The target is the Syd protein (SUKH-2) from Bacillales.

Target sequence: MSVINSLKEYFETLHNYWNSSYGTLPQVPFDELINPMLYQGEPDEEEYVSWLPKLKETNEDFKAIESDIGLCLHSSIKEYFNSYWFLELQGFFHSKLIHLEPVEPGKDLRNFFVNQKTYEENQGKQLKNIHIGFISPDDLALVINNETGEVLQENFETGELTVIAESLEMLISELRMSK

Starting binder sequence: MKTKEELKKELEELYKKVEELAKGLPDYLPYSPSYVLGYIKMWYKYGGYTREELERLIEKAKKTKRRHKKRQ

The two are predicted to dock like this:
Amino acid sequence: MSVINSLKEYFETLHNYWNSSYGTLPQVPFDELINPMLYQGEPDEEEYVSWLPKLKETNEDFKAIESDIGLCLHSSIKEYFNSYWFLELQGFFHSKLIHLEPVEPGKDLRNFFVNQKTYEENQGKQLKNIHIGFISPDDLALVINNETGEVLQENFETGELTVIAESLEMLISELRMSK
Amino acid sequence: MKTKEELKKELEELYKKVEELAKGLPDYLPYSPSYVLGYIKMWYKYGGYTREELERLIEKAKKTKRRHKKRQ
Repeated sequence: MSVINSLKEYFETLHNYWNSSYGTLPQVPFDELINPMLYQGEPDEEEYVSWLPKLKETNEDFKAIESDIGLCLHSSIKEYFNSYWFLELQGFFHSKLIHLEPVEPGKDLRNFFVNQKTYEENQGKQLKNIHIGFISPDDLALVINNETGEVLQENFETGELTVIAESLEMLISELRMSK
Repeated sequence: MKTKEELKKELEELYKKVEELAKGLPDYLPYSPSYVLGYIKMWYKYGGYTREELERLIEKAKKTKRRHKKRQ
């Protein structure tokens, strides 16, 4: 399974969940300051607006980003950020609520990766695991081993790492809207 | 540029605002208080978000909580 196909399946699951539960498209709080490209219709009286993901028509060239961080990114990470524009990716994986970084129109992708490099360098380390989300309520970081593509949880205080999925596409493909 | 002490104070302030919002909500909600708590911790760790961005997320979480209460 590819990352783009796992995202497609996730968005179908999200759409079906909202349709079954609420009779609507997926909804988020309206934000007048973001690019409305993904919004469907107008905000309702409660300031919520429907949205749909949109397939990206052009691929980001990661060469400039990879030059700035001194690291070639794992293919699954590049595919993740090059597949869809979307406002939400969260779901349950084995009873834990996983949150993955949205790919919103206007997202500063370079800043997202450069900040991680800067953080590791300030700790005297090289960037090796790429932060891509978190797990609640446990407040664990979600990272990808850039060499292997494995998905790990990272303890925020101790830095302890545990493999939770063999790949990003496997993690995404297993997300559910309920425990 | 902020000191460690100033960052820790901001973290505690932001966390306090959101922790109360998270109580008693269902497992899944878009832009939930639990989602915002995660971003506050990632901000503290990486500094990749501005205080203004985090405040905007908190306002979205308040909208989510209000809508949830209204629809019960």

All structures and binding outcomes here come from computation, not measurement.

## Design 1: K17->E + S34->G

Is the binder with K17->E + S34->G predicted to be better, worse, or the same as the template (the best design so far, initially the starting sequence)?

Result: Worse. Position 17, in helix 1, has no steady target contact either way, and position 34, in helix 2, only grazes target F134 and S136 before and after. The contacts do not explain the decline.

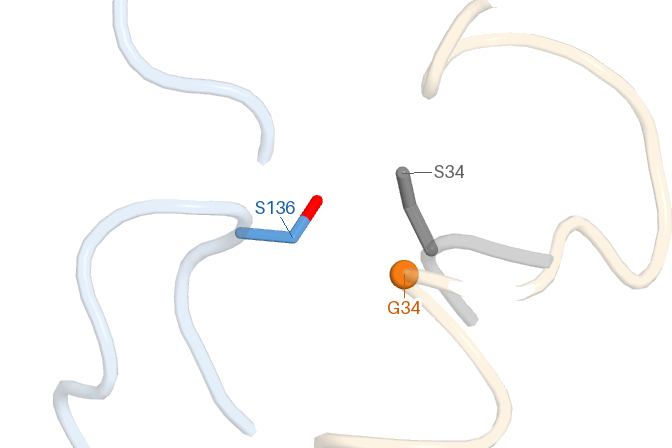
S34->G beside target S136, with the old side chain gray, the new one orange and the target blue. Dashes in these pictures mark polar contacts in a single prediction; the text follows the consensus of the predictions, so the two can differ.

## Design 2: Y46->Q

Quick check on Y46->Q: predicted gain, loss, or wash?

Result: Loss. In helix 2, the tyrosine rests against target Y119 and H131. Glutamine makes a hydrogen bond to H131 but gives up that packing, suggesting that the bond does not make up for the lost surface.

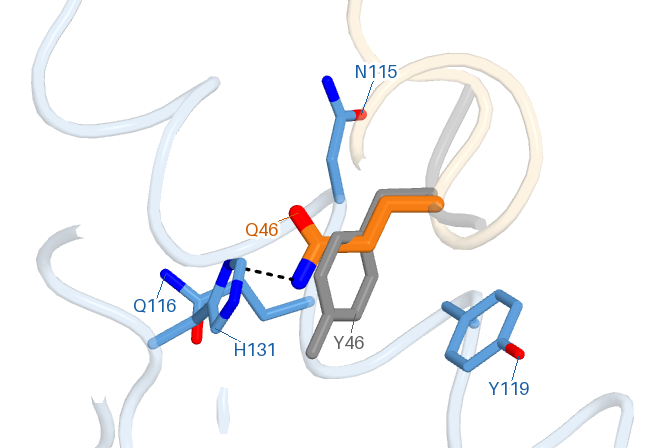
Y46->Q among target N115, Q116, Y119 and H131.

## Design 3: K63->M

Would you expect K63->M to help the binder engage the target?

Result: No, predicted engagement seems about the same, so the template stays. Methionine preserves this helix 3 position's packing against target P29 and E47, while losing the salt bridge to E47 and the hydrogen bond to the backbone of target F30. Those polar links appear dispensable.

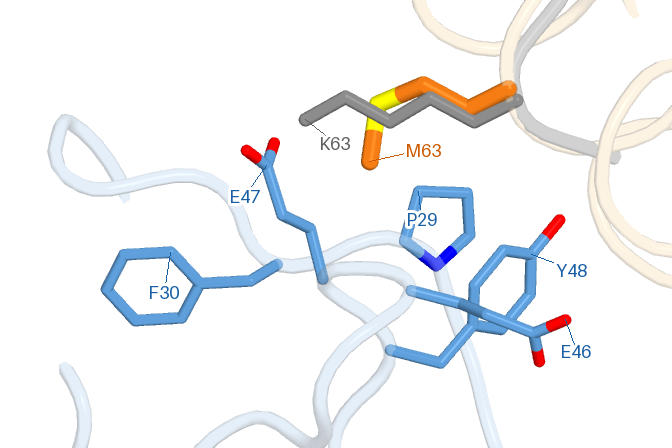
K63->M near target P29, F30, E47 and Y48.

## Design 4: R67->D

Is R67->D predicted to bind better, worse, or the same as the template?

Result: Far worse. From helix 3, arginine forms salt bridges with target D44 and E46, hydrogen bonds to Q27 and lies against Y48. With aspartate, the binder cannot be placed reliably, probably because a short, negative side chain suits this acidic patch poorly.

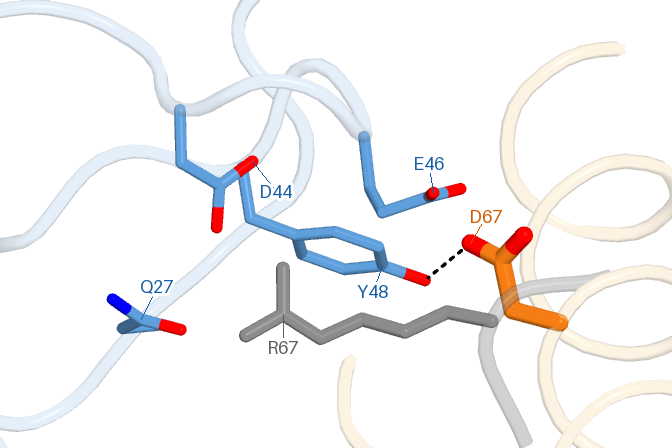
R67->D with target Q27, D44, E46 and Y48.

## Design 5: P30->K + R67->D

Is P30->K + R67->D a gain, a loss, or a wash?

Result: A large predicted loss, with no dependable bound structure. The loop proline that touches target W18 is removed along with the arginine's salt bridges. Since R67->D alone does comparable harm, the effect of P30->K remains unknown.

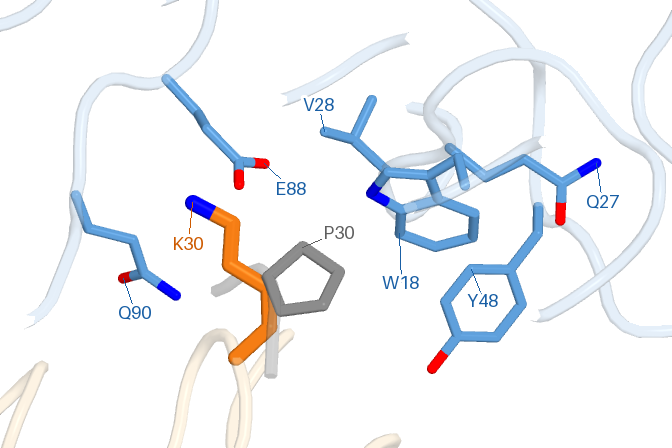
P30->K near target W18, V28, E88 and Q90.

## Design 6: Y35->N + K63->F

Should Y35->N + K63->F help the binder engage?

Result: No, it should greatly hinder engagement, and the modelled placement becomes uncertain. Asparagine removes a helix 2 ring that lies against target H99 and F134, while phenylalanine replaces the flexible lysine beside target P29 and E47. Design 3 suggests that the lysine's charge is expendable, but either the missing ring or the added bulk could be responsible.

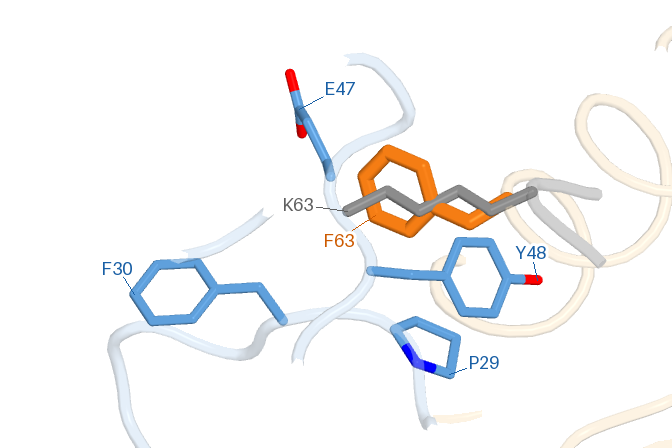
K63->F beside target P29, F30, E47 and Y48.

## Design 7: K60->E

Compared with the template, is predicted binding with K60->E better, worse, or the same?

Result: Far worse. This helix 3 lysine sits against target P29 and D31 and forms a salt bridge with the aspartate. Glutamate likely turns that attraction into repulsion, and no convincing complex emerges.

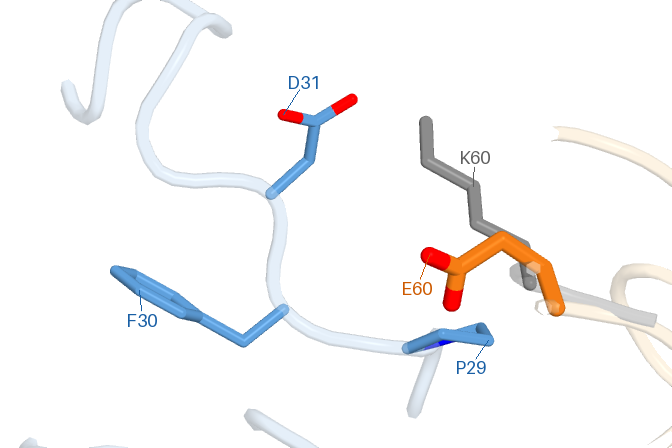
K60->E next to target P29, F30 and D31.

## Design 8: G38->V + R67->V

Quick check on G38->V + R67->V: gain, loss, or wash?

Result: A large predicted loss, leaving the binder's position unresolved. Glycine 38, in helix 2, only skims target F134. Valine at 67 cannot reproduce the arginine's salt bridges to target D44 and E46, a plausible cause, although the two swaps are not separated.

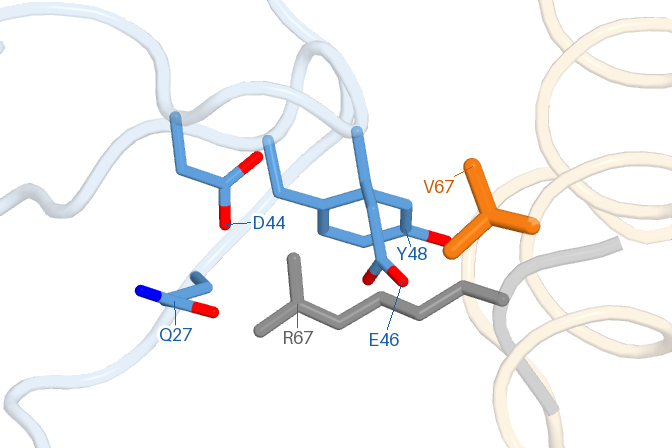
R67->V with target Q27, D44, E46 and Y48.

## Design 9: G38->I

Would you expect G38->I to help engagement?

Result: Yes, it should help, and this design becomes the template. Where glycine hardly reaches target F134, isoleucine packs against both F134 and F156, apparently filling a hydrophobic gap. The binder's loop contacts also change: Y28 meets target P137, and P30 trades target W18 for E88 and Q90. Room for isoleucine suggests that R67->V is the main problem in design 8.

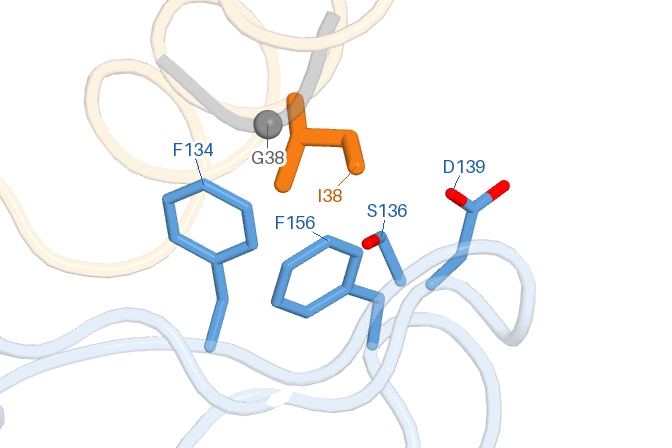
G38->I among target F134, S136, D139 and F156.

## Design 10: G47->R + K63->I

Is G47->R + K63->I predicted to be better, worse, or the same as the template, which now carries I38?

Result: Worse. In the loop after helix 2, R47 gains a backbone hydrogen bond to target N115. I63 packs against target P29, E47 and Y48 without lysine's polar links. Elsewhere, binder Y39 loses its hydrogen bond to target E101, and binder Y49 leaves target F112. This design alone cannot assign the blame.

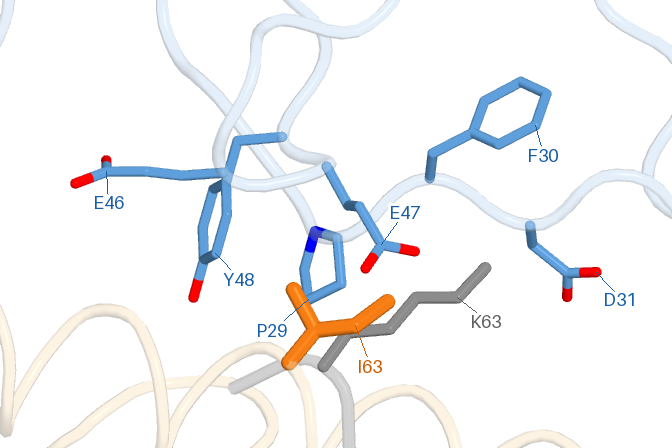
K63->I near target P29, F30, E47 and Y48.

## Design 11: Y44->L + R66->H

Gain, loss, or wash for Y44->L + R66->H?

Result: A predicted wash, so neither swap is kept. Position 44, in helix 2, only brushes target Y119 with either side chain. Histidine at 66, in helix 3, drops a salt bridge to target E47, which seems to matter little unless the swaps offset each other.

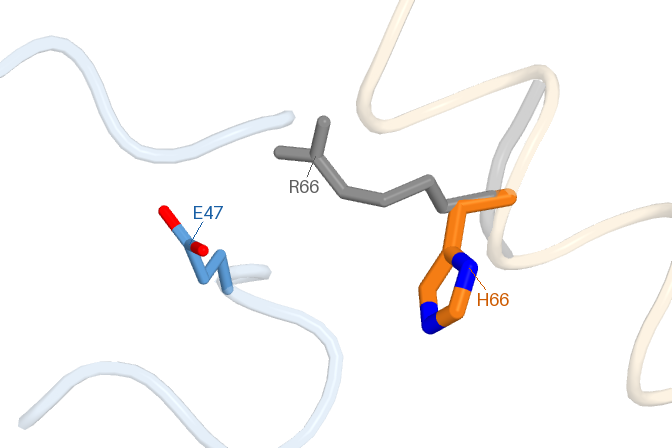
R66->H beside target E47.

## Design 12: G47->R

Would you expect G47->R on its own to help?

Result: No, it should hinder engagement. Glycine lightly touches target N115 and Y119, and arginine merely grazes N115. Binder Y49 loses its packing against target E101 and, as in design 10, F112. Glycine may permit a loop shape that holds this tyrosine in place.

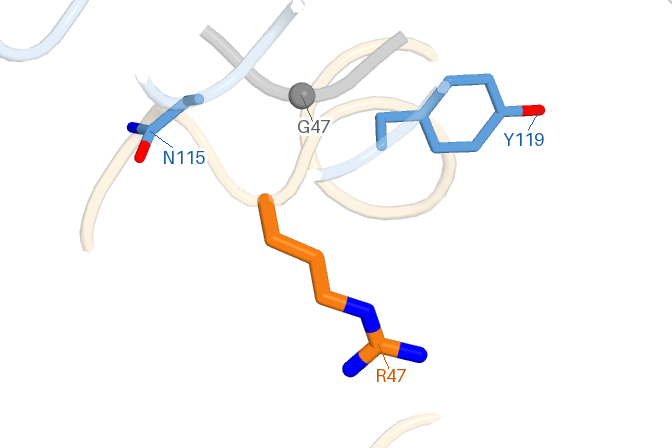
G47->R near target N115 and Y119.

## Design 13: M1->L + Y46->K

Is M1->L + Y46->K predicted to bind better, worse, or the same as the template?

Result: Better, and both swaps join the template. Before the swap, Y46 packs against target H131, A141, E154 and F156 and hydrogen bonds to E154. Lysine retains packing with H131 and A141 and forms salt bridges to target E120 and E154. The backbones of binder G47 and G48 gain hydrogen bonds to target H131 and N115.

At the binder's N-terminus, leucine only skims target T118 and N122, where methionine rests on T118. Lysine is thus the likelier contributor, offering packing and charge that glutamine lacks in design 2, but it is not tested alone.

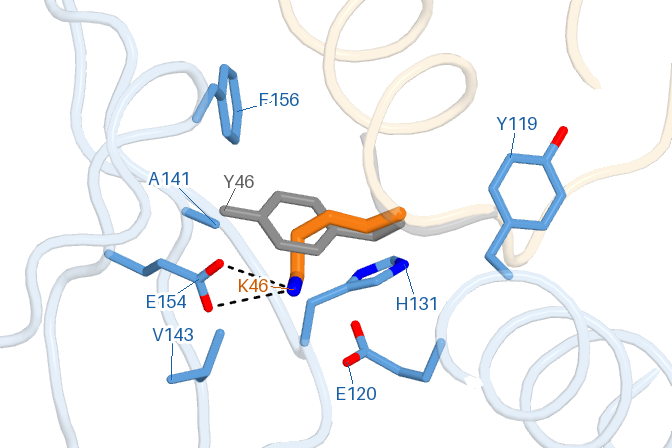
Y46->K among target E120, H131, A141, E154 and F156.

## Design 14: K45->R + G48->I

Quick check on K45->R + G48->I: predicted gain, loss, or wash?

Result: Loss. Replacing a loosely engaged helix 2 lysine, R45 makes hydrogen bonds with target Y119 and F156. In the loop, I48 exchanges glycine's bond to target N115 for packing against F112 and H131. However, binder K46 loses its salt bridge to target E120, and binder L7 and M42 lose contact with target Y119 and G133, respectively. These disruptions may outweigh the additions.

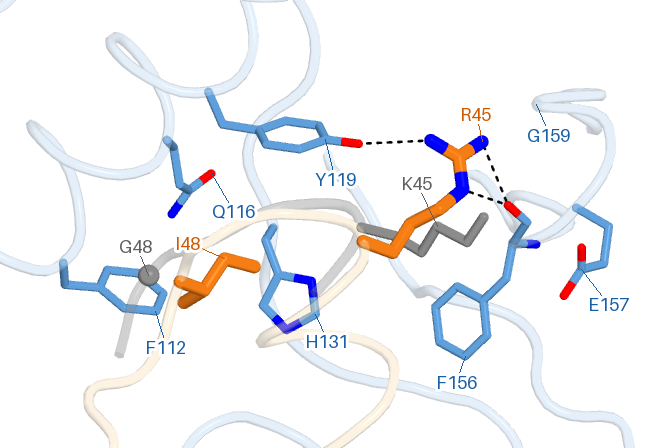
K45->R + G48->I near target F112, Y119, H131 and F156.

## Design 15: T64->V

Would you expect T64->V to help the binder engage the target?

Result: Yes, it should help, and the swap is kept. Valine replaces threonine's hydroxyl with a methyl group in helix 3, beside target P29 and Y48. Contact with both becomes lighter, and binder R67 loses its links to target Q27 and D44, so the contacts do not explain the gain.

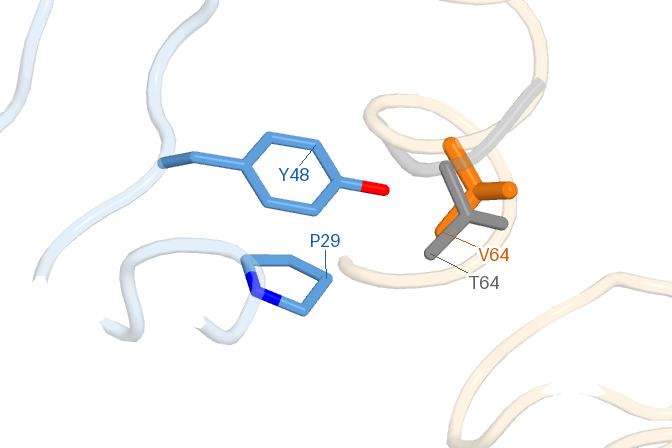
T64->V beside target P29 and Y48.

## What this target wants

The best design carries M1->L + G38->I + Y46->K + T64->V and is predicted to bind far better than the start, with a confidently modelled interface.

Final sequence: LKTKEELKKELEELYKKVEELAKGLPDYLPYSPSYVLIYIKMWYKKGGYTREELERLIEKAKKVKRRHKKRQ

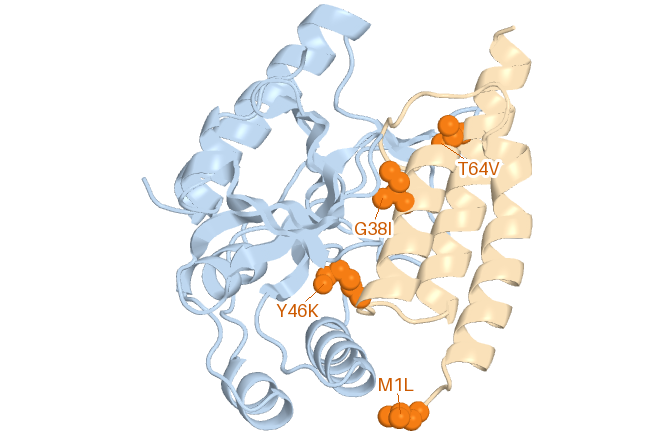
The final complex, with the target pale blue, the binder pale orange and the changed side chains as orange spheres.

On binder helix 2, the predictions favor hydrophobic coverage around target F134 and F156: isoleucine at 38, alongside the rings of Y35 and Y39 and the flexible M42. Position 46 appears to suit a long, positive side chain that packs against target H131 while reaching E120 and E154.

On helix 3, they favor positive K60 and R67 facing the acidic loops around target D31 and E46, and small, nonpolar valine at 64. The charges at binder positions 63 and 66 seem less important.

They disfavor acidic residues at binder positions 60 and 67, glutamine at 46 and arginine in place of G47. Extra bulk at 45 and 48 together also fares worse in prediction, a reminder to weigh new contacts against those they displace.